# Fitting a helical minibinder to 5-hydroxyisourate hydrolase

This site on bacterial 5-hydroxyisourate hydrolase poses a mixed chemical problem. Its strands and loops place greasy leucines among histidines, a tyrosine and positively charged side chains. A binder must cover the nonpolar surface while giving partners to the polar groups it takes out of water.

Target sequence: MATISTHILDTSSGAPASGVAVCLEVQNNDESWQELSHAWTDQDGRVKPFFLVEQPVGEGSYRLVFDTEPYYSSLSLDCFYPQVTVAFKITDSSQHYHVPLLISPYGYSTYRGS

Starting binder, 69 residues: MNFYEIVAAAVRIDESPSPDLEETRFYIGEARGMIARKKAAGSQDDMEDAQLGEIHLRMLQRVLARLEQ

Backbone model:
Amino acid sequence: MATISTHILDTSSGAPASGVAVCLEVQNNDESWQELSHAWTDQDGRVKPFFLVEQPVGEGSYRLVFDTEPYYSSLSLDCFYPQVTVAFKITDSSQHYHVPLLISPYGYSTYRGS
Amino acid sequence: MNFYEIVAAAVRIDESPSPDLEETRFYIGEARGMIARKKAAGSQDDMEDAQLGEIHLRMLQRVLARLEQ
Repeated sequence: MATISTHILDTSSGAPASGVAVCLEVQNNDESWQELSHAWTDQDGRVKPFFLVEQPVGEGSYRLVFDTEPYYSSLSLDCFYPQVTVAFKITDSSQHYHVPLLISPYGYSTYRGS
Repeated sequence: MNFYEIVAAAVRIDESPSPDLEETRFYIGEARGMIARKKAAGSQDDMEDAQLGEIHLRMLQRVLARLEQ
């Protein structure tokens, strides 16, 4: 089954973003979202080796919801975004999906490396 | 220089309205070195870092190309 990981980099400080709460959700047929897992990034800013789920991750629409505002509040910084949501599709349930996030108080980006 | 610092610099340089030529060249060199070290180390984390580094190396190279026009 597919596996999903993330890595959060704080580009305003040049450091990993550790202790960020991240929720993994799957979209249901009625277009609602169901939580599959949640975790906190480790000292390297990672959820690894992958999000732990009780259900197989198959083909579908998924999202990661990153609680970035509390992270910046803990650093005594204002953040424009209350949270960041990154949606993606899984079309091959045999792959590992790494979904990195680069954050600053007023911007973010994500990439897929392949 | 570490991976996080190089990525942060690449983003800052790409966003700058007036990036510095010598600074851009410096971080291209740092990015190349970091990518090579990550590939040599070879863990899953290292390979993920190398891939993100490649993206930011290309970002820096595009900035350099504009500066040298």

Every structure here is computed, and every binding outcome is inferred from those models without any measurement.

The starting binder presents helices 1 and 3. On helix 1, F3, Y4, V7 and A8 lie over the region around target L9 and T11. On helix 3, D45, E48 and D49 face target R46, while L52 meets target L9, and I55 and H56 meet target Y111. Each step applies its swaps to the incumbent, the best design so far.

## Step 1: M1P and E48W

Together, M1P and E48W are predicted to be helpful, and both enter the incumbent. Binder position 1, in a loop, has no lasting target contact before or after. Position 48 gives up a salt bridge to target R46, and its new indole ring lies against target H96 and G113 as well as H98.

Elsewhere, binder V11 reaches target T11, binder Q51 gains a hydrogen bond to target S114, and binder V7 leaves target L102. Broader coverage of the histidines is a plausible source of the gain, although this step cannot separate the swaps.

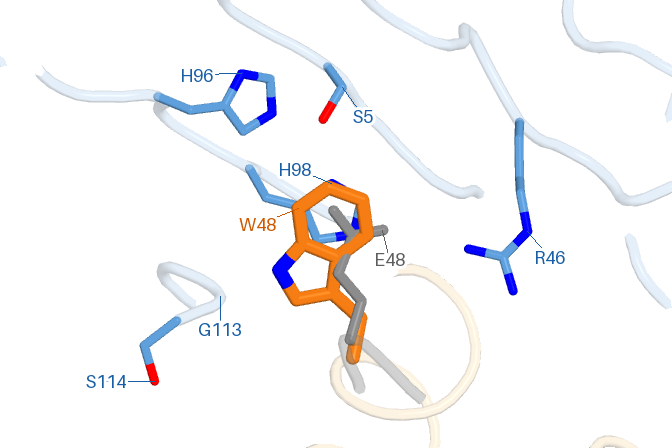
E48W beside target R46, H96, H98 and G113, with the old side chain gray, the new one orange and target residues blue. In every panel, a dashed line is a polar contact in that particular model; the discussion ignores those that don't recur across predictions.

## Step 2: D45N

D45N gives a much poorer predicted binder, so the aspartate stays. On helix 3, D45 forms salt bridges with target R46 and K48. Asparagine still touches R46 and hydrogen-bonds to it, but the salt bridges are gone. Because the side chains are nearly the same size, the result points to charge as the property that matters.

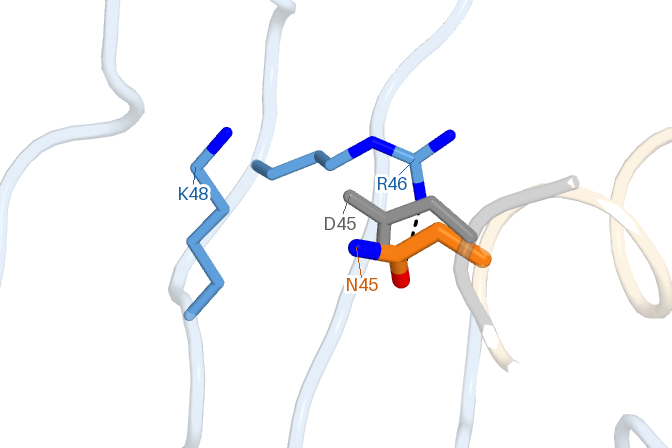
D45N with target R46 and K48.

## Step 3: W48S

W48S is predicted to be very harmful. The incumbent's tryptophan covers target H96, H98 and G113, whereas the serine variant cannot be placed reliably on the target. A small hydroxyl side chain probably falls short of the surface that the ring spans.

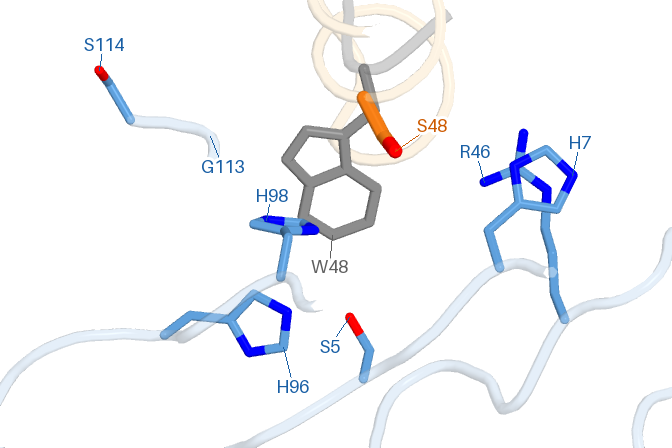
W48S near target H96, H98 and G113.

## Step 4: Y4H and V11T

With Y4H and V11T, the design is a far poorer predicted binder. Binder Y4 nestles among target H7, L9, G14, A15 and P16, hydrogen-bonding to H7 and the backbone of target D44. Binder V11 rests on target T11.

The variant's binding geometry is uncertain. Histidine may be too short to replace tyrosine, and threonine adds polarity to a nonpolar side chain, but either swap could be responsible.

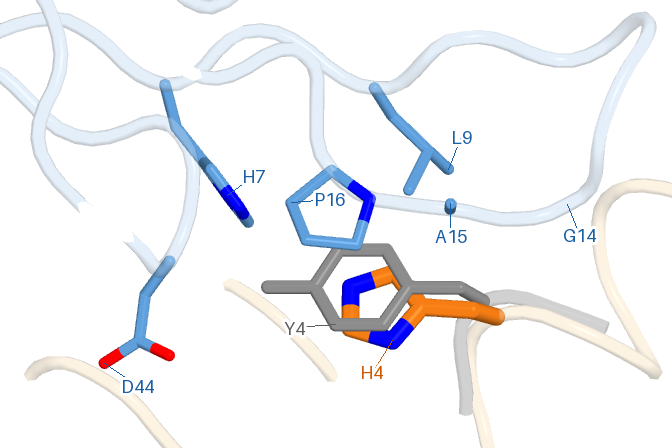
Y4H among target H7, L9, P16 and D44.

## Step 5: Y4E

Y4E alone is predicted to be strongly harmful. No dependable complex emerges, so any explanation rests on what is removed. Glutamate has no ring to lay against target L9 and P16, and its carboxylate cannot donate a hydrogen bond as the tyrosine hydroxyl can.

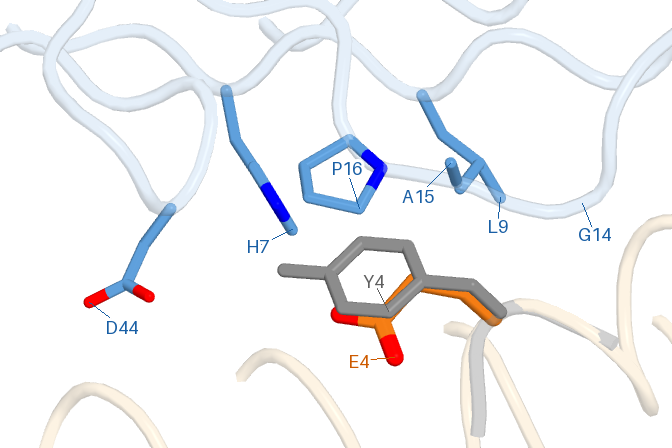
Y4E with target H7, L9, G14, A15, P16 and D44.

## Step 6: A8M and Q51T

Combining A8M with Q51T makes a much poorer predicted binder. In the incumbent, A8 sits against target T11, while Q51 touches target G113 and hydrogen-bonds to S114, including its backbone. The variant finds no settled placement. Methionine might crowd helix 1 against the target, or threonine might fail to reach the target loop, and the pairing leaves both possibilities open.

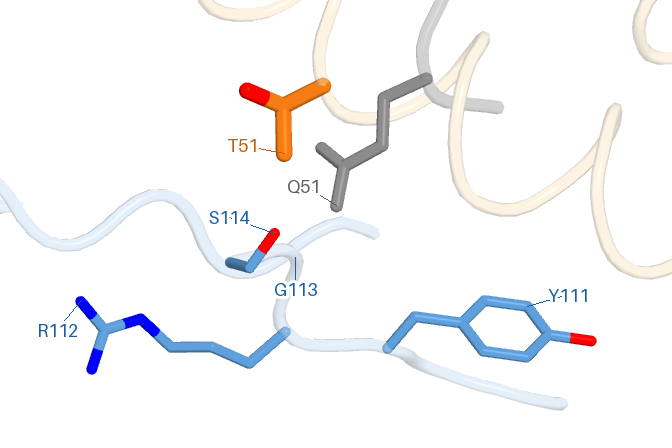
Q51T beside target Y111, R112, G113 and S114.

## Step 7: W48S and L52Y

The pair W48S and L52Y is predicted to do great harm. It removes the ring over target H96 and H98 and enlarges the leucine that meets target L9, L102 and Y111, leaving no trustworthy model of the complex. Since W48S is already very damaging alone, this says little about tyrosine at binder position 52.

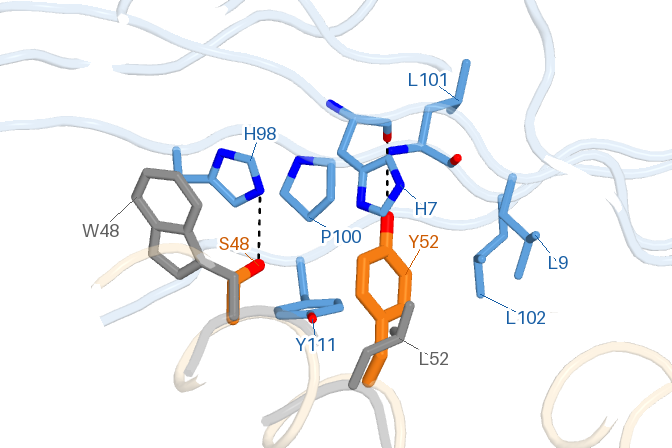
L52Y and W48S with target L9, H98, L102 and Y111.

## Step 8: Y4T

Y4T yields a far poorer predicted binder. Its contacts cannot be assigned, but threonine offers a hydroxyl on a much shorter side chain. Taken with the histidine and glutamate variants, this suggests that tyrosine's value lies in a ring that both fills the space and carries its hydroxyl out to target H7 and D44.

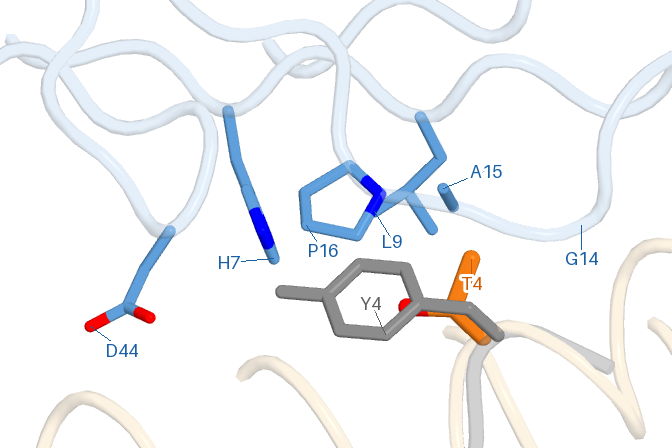
Y4T near target H7, L9, P16 and D44.

## Step 9: D49E

The swap D49E is predicted to be very harmful. Binder D49, on helix 3, forms a salt bridge with target R46, and with glutamate the whole docking becomes doubtful. Charge is preserved, so the extra methylene may misplace the carboxylate, though the contacts do not explain so large an effect.

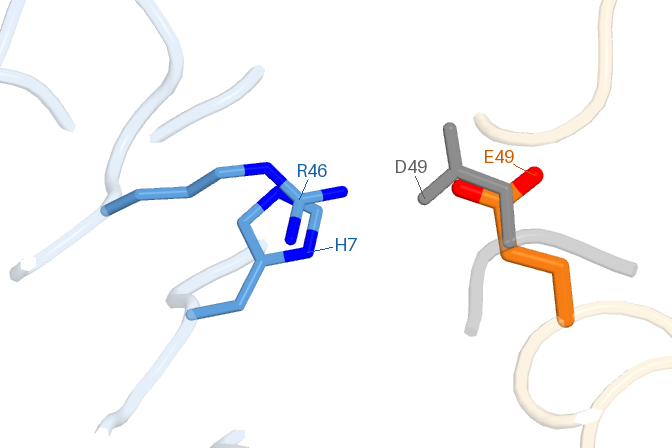
D49E with target H7 and R46.

## Step 10: F3I and V7L

F3I and V7L together produce a much poorer predicted binder. Both original helix 1 residues lean on target L9, and the variant has no reliable bound arrangement. The replacements are also hydrophobic, which suggests that shape matters at one or both positions.

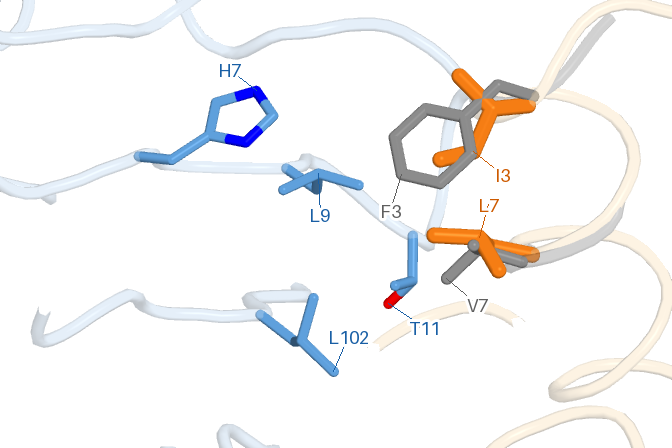
V7L and F3I beside target H7, L9, T11 and L102.

## Step 11: D49L and I55M

Making D49L and I55M at once is predicted to be severely harmful. Leucine cannot keep the salt bridge to target R46, and flexible methionine replaces a branched side chain resting on target Y111. The lost charge is a reasonable suspect, but the new complex is too uncertain to divide the blame.

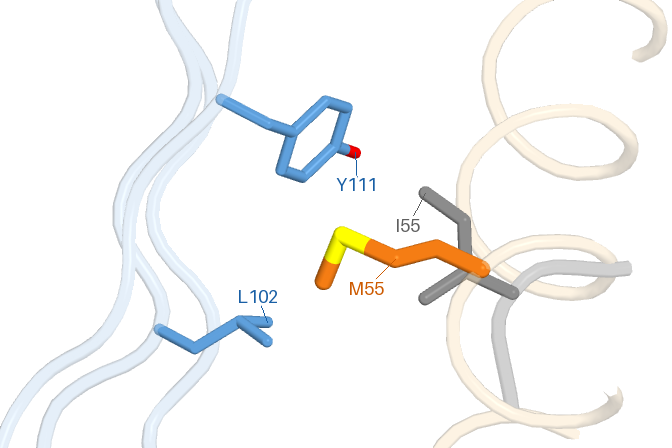
I55M near target L102 and Y111.

## Step 12: D49V

D49V by itself leaves a far poorer predicted binder. Valine offers target R46 no ionic partner, and no convincing binding mode appears. Alongside the glutamate and leucine variants, this suggests that binder position 49 needs both a negative charge and aspartate's short reach.

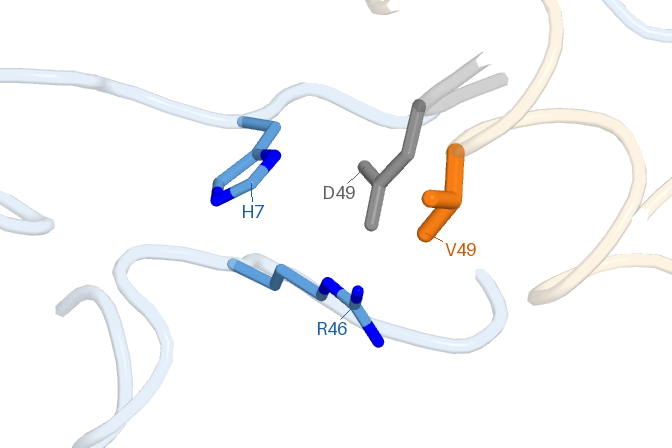
D49V beside target H7 and R46.

## Step 13: W48Q and I55Y

W48Q with I55Y is predicted to be highly harmful, and the step 1 design remains the incumbent. Binder Q48 hydrogen-bonds to target R46 and H98 and still lies against H98, but no longer covers H96 or G113. Binder Y55 loses isoleucine's contact with target Y111 and finds no stable substitute. The new hydrogen bonds apparently cannot repay the combined loss of packing.

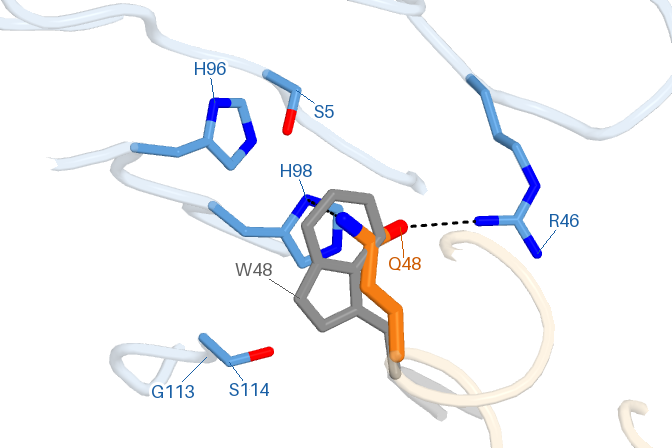
W48Q among target R46, H96, H98 and G113.

## Step 14: E5Q

E5Q makes a better predicted binder and is carried forward. This helix 1 position only grazes target G14, as either glutamate or glutamine. Removing a charge at the interface rim may ease the cost of shedding water, but the contacts themselves do not explain the gain.

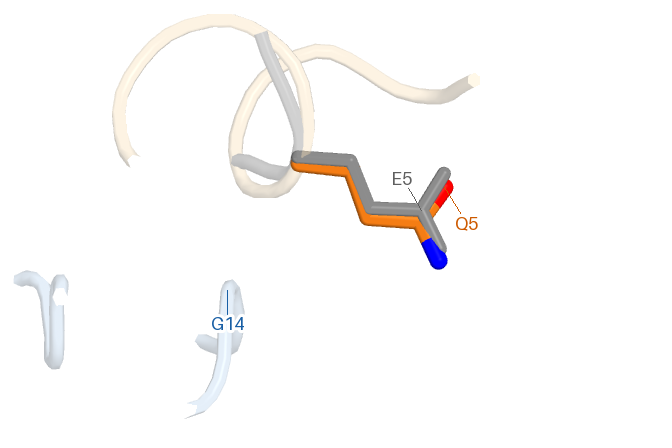
E5Q next to target G14.

## Step 15: Q51E and M59Q

Q51E and M59Q are jointly predicted to be helpful, and both join the incumbent. Going into this step, binder Q51 touches target G113 and hydrogen-bonds to the S114 backbone. E51 keeps these interactions and adds packing and further hydrogen bonding with S114. Binder position 59 makes no persistent target contact in either form.

A carboxylate is a strong hydrogen-bond acceptor and may suit this loop, but an indirect contribution from M59Q cannot be excluded.

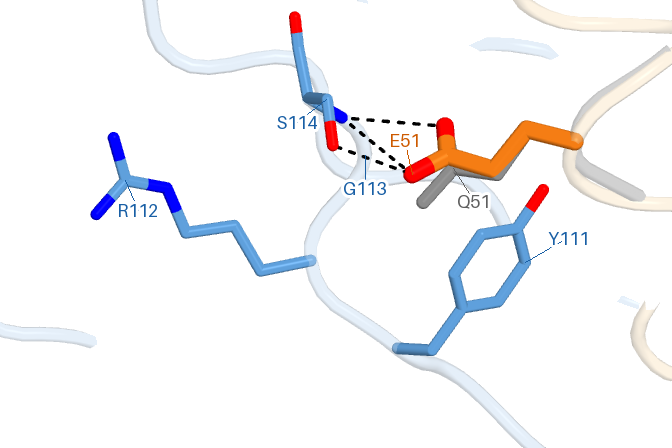
Q51E with target Y111, R112, G113 and S114.

## Step 16: W48E

W48E gives a poorer predicted binder, so tryptophan is retained. In this incumbent, W48 lies against target H96 and H98 and hydrogen-bonds to the S114 backbone. Glutamate hydrogen-bonds to both histidines but packs only against H98. Meanwhile, binder V7 regains target L102 and binder Y4 loses target G14.

This swap isolates position 48 and supports a preference for the broad ring. The penalty is milder than serine's in the earlier incumbent, perhaps because glutamate still reaches the histidines.

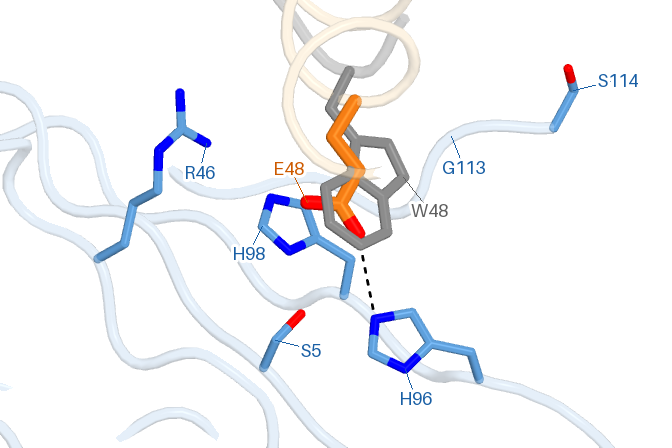
W48E near target H96, H98 and S114.

## The resulting design

The best design overall comes from step 15 and carries M1P, E5Q, E48W, Q51E and M59Q. It is a far better predicted binder than the start, and its interface is modelled with confidence.

Final sequence: PNFYQIVAAAVRIDESPSPDLEETRFYIGEARGMIARKKAAGSQDDMWDAELGEIHLRQLQRVLARLEQ

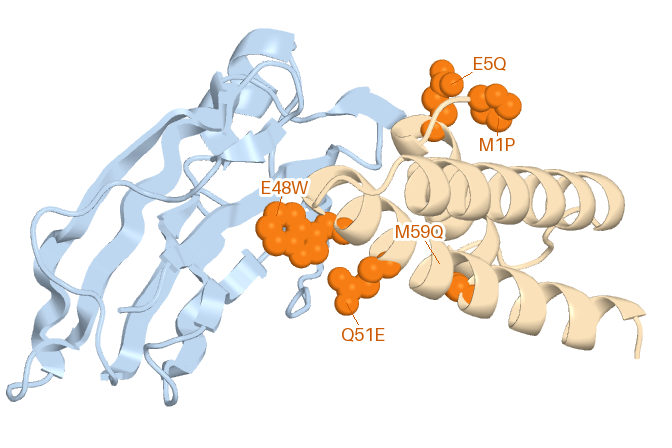
The whole final complex, with the target pale blue, the binder pale orange and side chains that differ from the start as orange spheres.

## What this target wants from a binder

On binder helix 1, the predictions favor tyrosine at position 4, combining ring packing with hydrogen bonds to target H7 and the D44 backbone. Nonpolar F3, V7, A8 and V11 cover target L9 and T11, though none is tested alone. At position 5, neutral glutamine is preferred to glutamate.

On helix 3, they favor aspartates at 45 and 49 facing target R46, with D45 also reaching K48, and tryptophan at 48 across target H96 and H98. The best model also has a long hydrogen-bond acceptor at 51 for target S114, and aliphatic L52 and I55 against target Y111, although the evidence for these comes from paired swaps.

The predictions argue against shrinking the aromatics at 4 and 48, neutralizing either aspartate, or lengthening D49. Even swaps that preserve charge or hydrophobicity can sharply weaken predicted binding at this site.